Designing a minibinder against an actinomycete TetR-type protein

The target was an HTH tetR-type domain-containing protein from Actinomycetes.

Target sequence: MGAKRTKARPGEGDKLRGEILSAADALLGEAGTDEALTLRAVARRTGVSTPSVYAHFPSRDALLEAVCLRVWDELARRMHEHAVEVADPMRALSRRARVYARFALDHPVQYRVLLMRPSGGSSPGAVACFRYLADATAACVRAGILRGEPEVLAMGLWSAMHGCVSLLIAQPGFDWPEEPEALIDTVIRMAGLGTALACRVPRDAIPPSAALADDLDELAAGWEVAADRTG

Starting binder sequence: SGFADRIFLKMILSALAIAAKYASSNEALREILKILLFFLEIYGDESDGESAEDYEKVEKLVRRILRKVDKKIEENS

In silico complex, binder last:
């Protein structure tokens, strides 16, 4: 039996709760899977009895959820800090996307638990992430950079980032063509520009695929000449 | 130049080509060209600088086309 706390002083319940959460987070990061998280393992690491951990977290699932929510609170704080001083809402959106992606890659177990597992309803992490993105997207709409319903645009932008980081987390051995940061940058740029253009190019103006392919070949030939002779 | 820069600049050139051919009006094309310039600035500032010459070449092309479109709009107003 490792060292035990002898007794609680006023306010120490909150301190122990924080220590339990920190120990749980460390266990998740070390193991690379949430299966390593047990009340007993956390108690051992914290130096308290398992009943003491149980007094704060009545189940493993409650402890796991609390750890992941604390990670989400930190992400939300970082996303807020990186965007607060940026006057241009599209630059702010781009910075938030990068912070989001980097944080997900730095906390892959927590990201998997919160956003890559089936749930019976909306997870708190998903709701918070969507809220931040929808607010940032609404700012871009108010500024005239994007057009459309902010929540619909935010769903598309989030799906692009989620898909990117989820694949990187789930398929680390895939033969990716570049480092994760370059792939994240690519997705950010594709999603941002694509979203801005989609609302400005009428769908009925786009020709059938065969005609479009011919037009693109003609333009590529013209650009080749213009690039060589433009000066 | 970096991988992300190459993909993005190809997207800009493709968007430019499509807009030049299929935009419904000179005013629509002007709006698209301004959006392209805006994102060239945003994502160019975020790049590591290795692709700076490529960004400058594409920006000059877009600005040249924008000047022609602006002139056509003025002639019709």

All structures and effects on binding described here were computed, not measured.

The first variant combined A17H and D45F. Binder Ala17 had rested against target Leu219, and Asp45 had formed a salt bridge with target Arg91. The pair was predicted to diminish binding. His17 reached target Asp215 as well as Leu219, but Phe45 could only lie against Arg91, and binder Glu41 lost its own bridge to that arginine. The loss of charge pairing probably contributed.

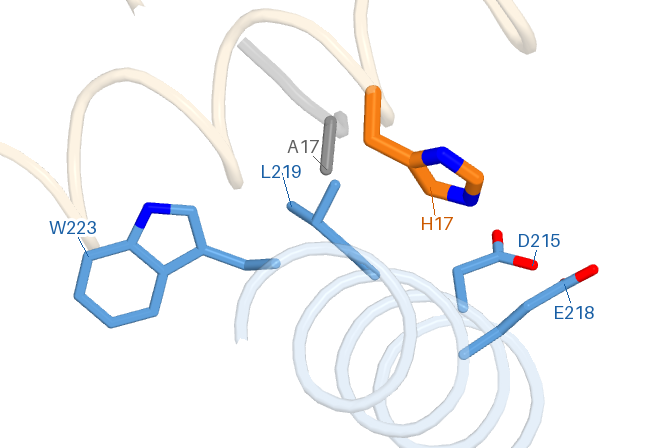
A17H beside target Asp215, Glu218, Leu219 and Trp223, with the old side chain gray, the new one orange and target residues blue. These views use one predicted model apiece and draw its polar contacts as dashes; the text counts only contacts that most of the models share.

A4G and L13F changed the first helix, where Ala4 met target Asp185 and Leu13 met target Trp223. Predicted affinity fell. Phe13 added contact with target Leu219, whereas Gly4 only grazed the target. Glycine removes a packing methyl group and tends to loosen helices, which may have outweighed the gain.

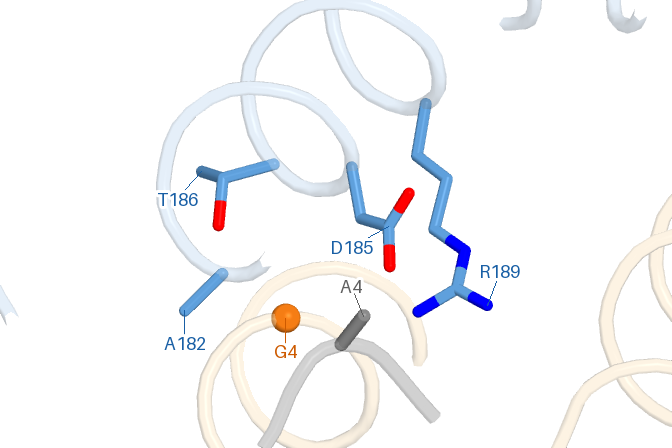
A4G with target Ala182, Asp185, Thr186 and Arg189.

L13G shortened the same leucine, and I32A replaced a residue lightly touching target Leu197 and Arg200. This variant underperformed the baseline in silico. Gly13 scarcely reached the target, and Ala32 made no lasting contact, suggesting a cost from lost hydrophobic surface or weaker helices.

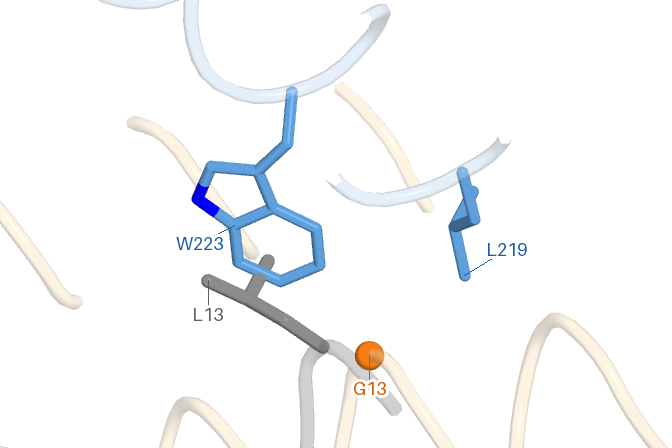
L13G near target Leu219 and Trp223.

I12Y and Y43I altered residues that lay against target Leu193 and Arg189, respectively. The variant was predicted to bind far worse. It could not be placed reliably on the target, so no contacts explained the result. Tyrosine may have crowded position 12, or isoleucine may have fitted poorly in place of a flat ring.

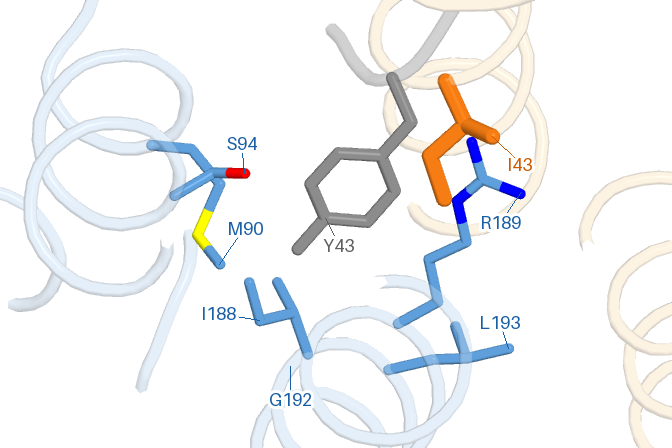
Y43I among target Met90, Ser94, Ile188, Arg189, Gly192 and Leu193.

S14Y was paired with E31D. Ser14 had no persistent target contact, while Glu31 formed salt bridges with target Arg147 and Arg200. The mutations were expected to enhance affinity, and this variant became the baseline. The shorter Asp31 kept both bridges, and Tyr14 found no consistent partner in this model, so the contacts left the improvement unexplained.

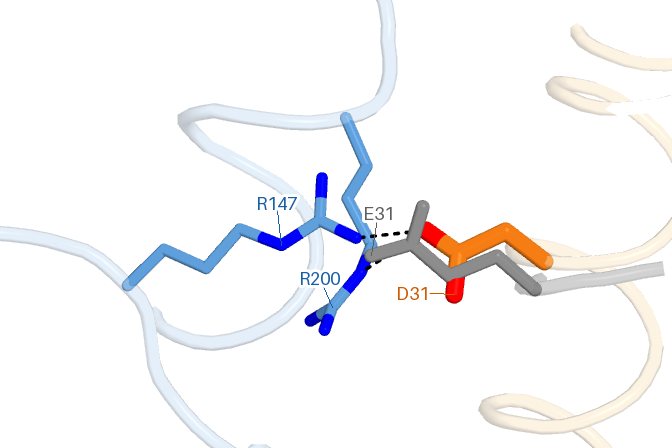
E31D with target Arg147 and Arg200.

S1A and F39K came next. Ser1 touched target Ala182, and Phe39 sat among target Met90, Ile145, Gly192, Leu193 and Ala196. Predicted affinity fell sharply, and no dependable binding geometry emerged. Burying a charge in such a nonpolar pocket is costly, making Lys39 the likelier cause, although it was not tested alone.

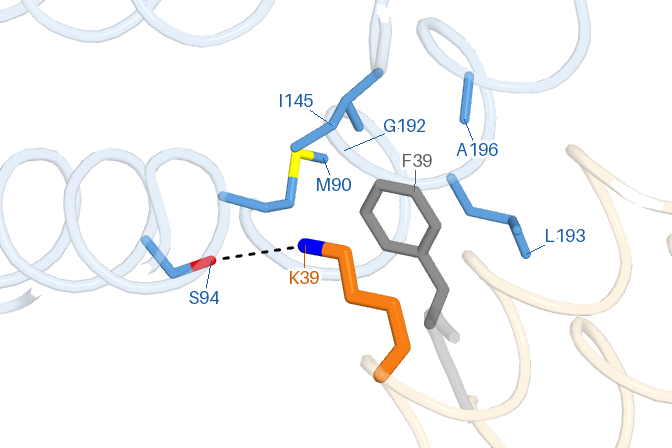
F39K amid target Met90, Ser94, Ile145, Gly192, Leu193 and Ala196.

A15N replaced an alanine that brushed target Leu197, and K21R replaced a lysine paired with target Asp215. Predicted binding was essentially unchanged, and neither mutation was kept. Asn15 made fuller contact with Leu197, while Arg21 preserved the salt bridge, suggesting that either positive side chain could serve there.

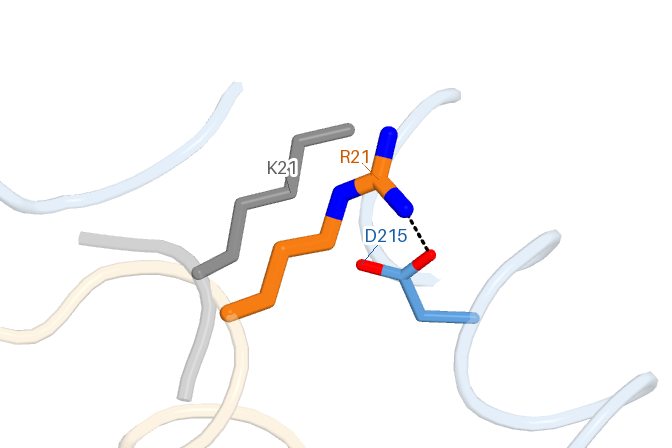
K21R beside target Asp215.

I7V and F38Y involved Ile7, which contacted target Thr186, and Phe38, which lay against target Asp88, Met90 and Ile145. Together they were predicted to boost binding, and both entered the baseline. Val7 touched target Met190 as well as Thr186. Tyr38 kept the ring's contacts and added a hydrogen bond to Asp88. Tyrosine plausibly suited this boundary between nonpolar and charged surface, though Val7 may have shared the credit.

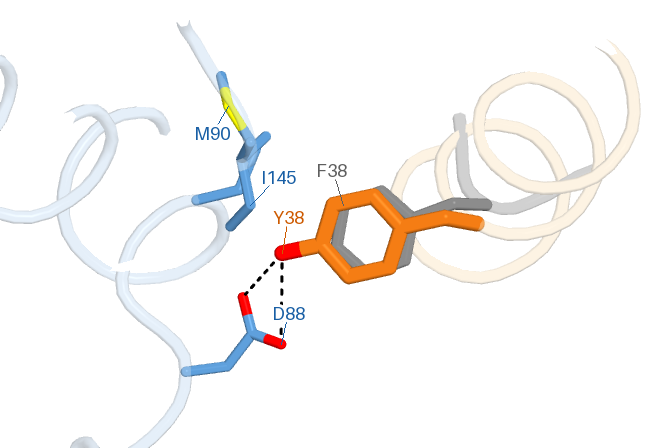
F38Y with target Asp88, Met90 and Ile145.

Y38R replaced that hydrogen-bonding tyrosine, while F3L replaced a ring resting on target Glu178 and Thr186. The variant was expected to have reduced affinity. Arg38 formed a salt bridge with target Asp88 but lost Met90, and neighboring binder Phe39 lost target Ile145. Leu3 hardly reached the target. The new charge pair apparently could not compensate for removing both rings.

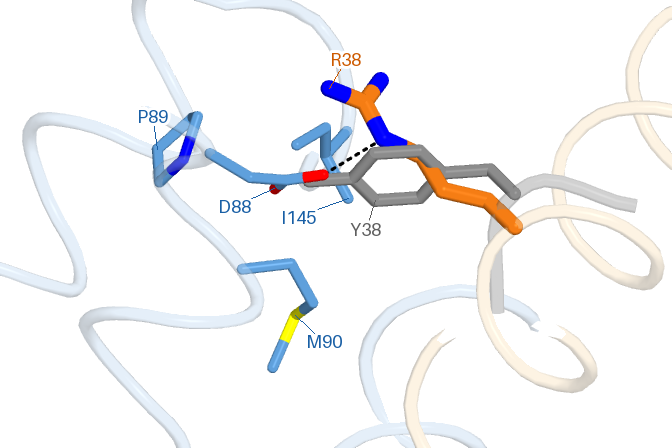
Y38R near target Asp88, Pro89, Met90 and Ile145.

I35Q and D45Q changed the second helix, where Ile35 contacted target Ile145 and Arg200, and Asp45 paired with target Arg91. This variant underperformed the baseline by a wide margin in silico. Gln35 lost Ile145, and Gln45 offered Arg91 a hydrogen bond in place of the salt bridge. Weaker hydrophobic packing and weaker charge attraction may both have mattered.

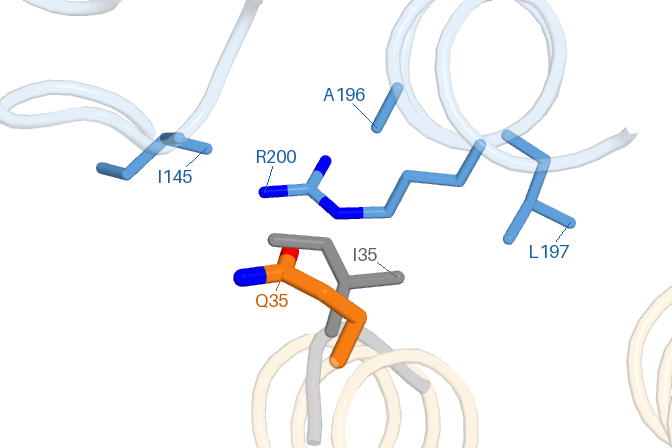
I35Q with target Ile145, Ala196, Leu197 and Arg200.

E41L was combined with K57L. Glu41 had formed a salt bridge with target Arg91, and Lys57, in the third helix, had hydrogen-bonded to the backbone of target Ala227. The design was predicted to bind worse. Leu41 made only glancing contact with Arg91. Leu57 lay against target Trp223 and Ala227 without the hydrogen bond, and binder Arg64 came near the similarly charged target Arg229. The added nonpolar contact seemingly did not offset these changes.

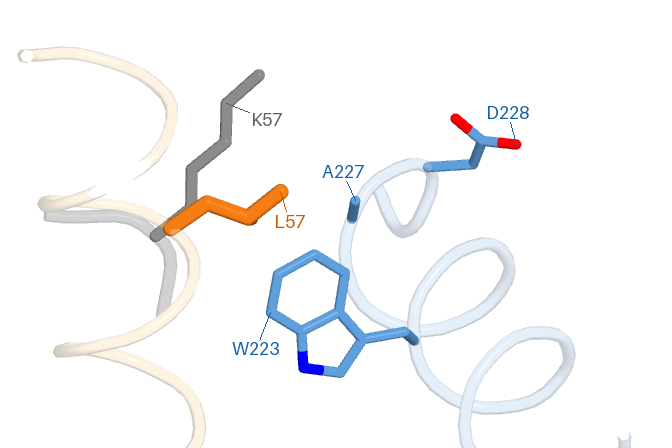
K57L beside target Trp223, Ala227 and Asp228.

A4S and E41R revisited Ala4, now nestled against target Asp185, Thr186 and Arg189, and Glu41, the partner of target Arg91. Predicted affinity dropped. Ser4 lost contact with Arg189, and Arg41 placed a positive charge beside Arg91, probably turning an attraction into a repulsion.

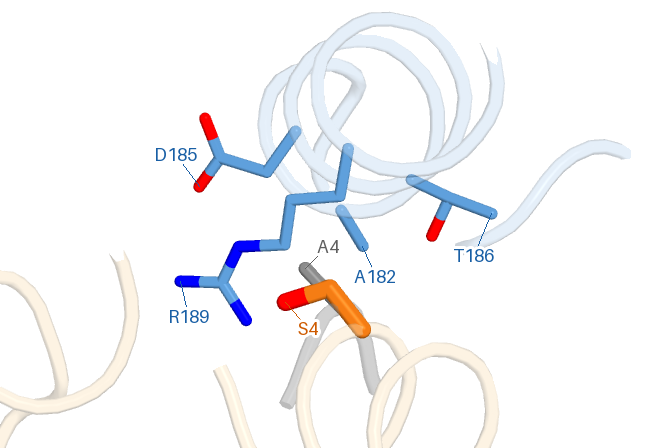
A4S with target Ala182, Asp185, Thr186 and Arg189.

D31E restored the original glutamate opposite target Arg147 and Arg200, while Y38K removed the ring spanning target Asp88, Met90 and Ile145. These mutations were predicted to diminish binding. Glu31 retained both salt bridges. Lys38, like arginine before it, paired with Asp88 but lost Met90. This again suggested that a ring suited position 38 better than a charge, though the reversal at position 31 may also have contributed.

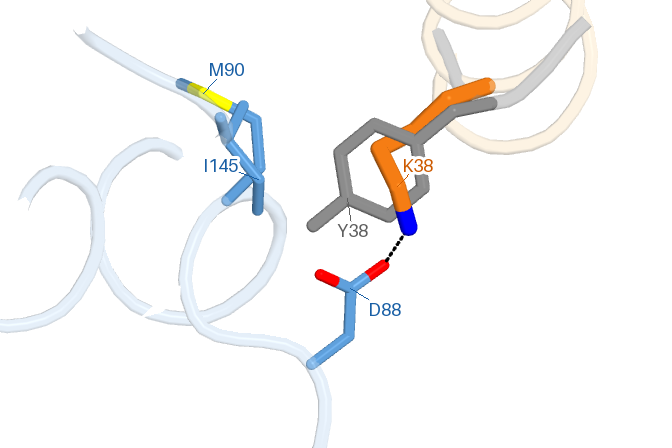
Y38K next to target Asp88, Met90 and Ile145.

I18F and Y43F changed Ile18, which touched target Leu212 in the baseline, and Tyr43, which lay against target Arg189. The variant outperformed the baseline in silico and replaced it. Phe18 contacted target Val201 and Ile206 instead, and Phe43 added target Ile188 while keeping Arg189. Better hydrophobic fit at either site could explain the gain, which came despite losing the contact of binder Leu13 with target Trp223 and the hydrogen bond from binder Tyr55 to Arg189.

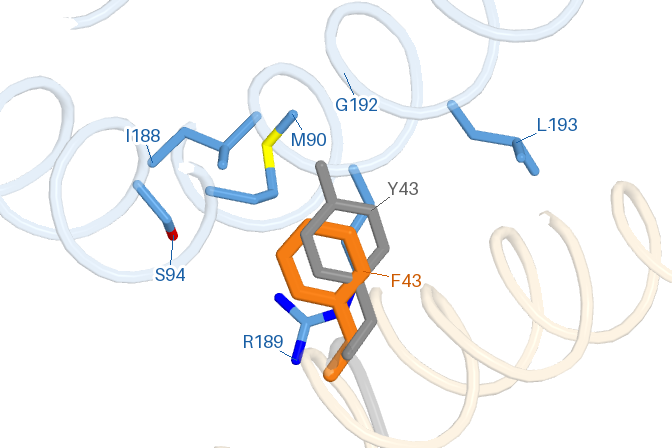
Y43F among target Met90, Ser94, Ile188, Arg189, Gly192 and Leu193.

A4T and F43D replaced the alanine against target Asp185, Thr186 and Arg189, and the ring against target Ile188 and Arg189. The pair was expected to reduce affinity. Thr4 gained hydrogen bonds to target Thr186 and the backbone of Ala182, but binder Val7 lost its contacts with target Thr186 and Met190. Asp43 lost Ile188 and formed no salt bridge with Arg189. The new polar bonds probably failed to make up for the lost packing.

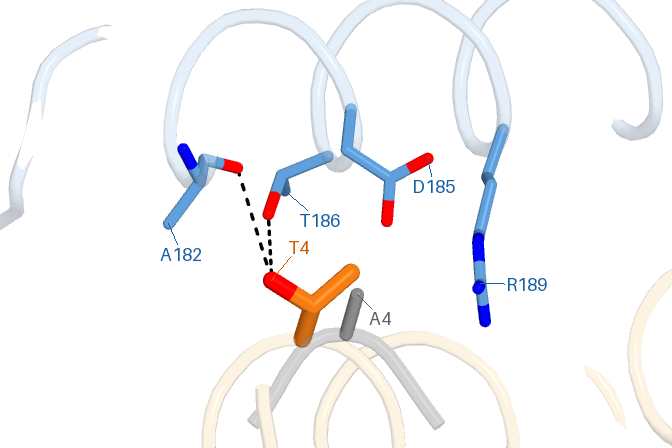
A4T with target Ala182, Asp185, Thr186 and Arg189.

The best design was therefore the variant that introduced I18F and Y43F, which also carried I7V, S14Y, E31D and F38Y. It was predicted to bind far better than the starting design, with a confidently modelled interface.

Final binder sequence: SGFADRVFLKMILYALAFAAKYASSNEALRDILKILLYFLEIFGDESDGESAEDYEKVEKLVRRILRKVDKKIEENS

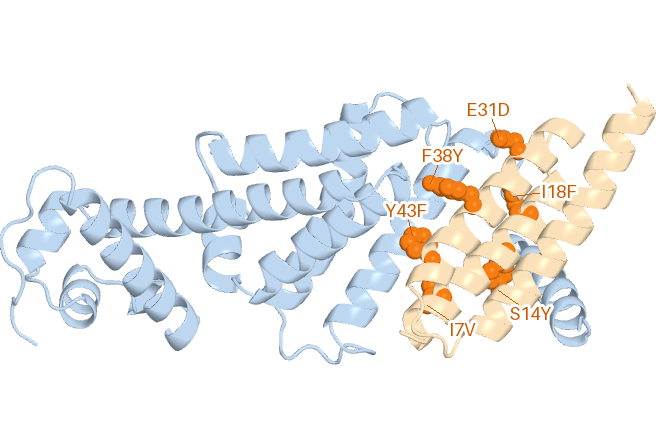
The final complex, with the target pale blue, the binder pale orange and side chains that differ from the start shown as orange spheres.

The predictions favored a hydrophobic center carried by the binder's first two helices, although paired mutations left every individual contribution uncertain. Binder Phe39 filled the pocket around target Met90, Ile145 and Leu193, while Val7, Phe8, Met11 and Ile12 covered the surface around target Met190 and Leu193. Nearby, the favored binder residues were tyrosine at 38, to combine packing with a hydrogen bond to target Asp88, phenylalanine at 18 and 43, and isoleucine at 35. Variants that gave up alanine at 4 or phenylalanine at 3 all had lower predicted affinity.

Around this center, the models favored acidic side chains facing the target's arginines: binder Asp5 at Arg189, Asp31 at Arg147 and Arg200, Glu41 and Asp45 at Arg91, and Glu46 at Arg98. They argued against glycine in the first helix, a charge in place of the rings at 38, 39 or 43, and neutralizing or reversing the acids beside target Arg91. New polar bonds were most promising when the existing packing was preserved.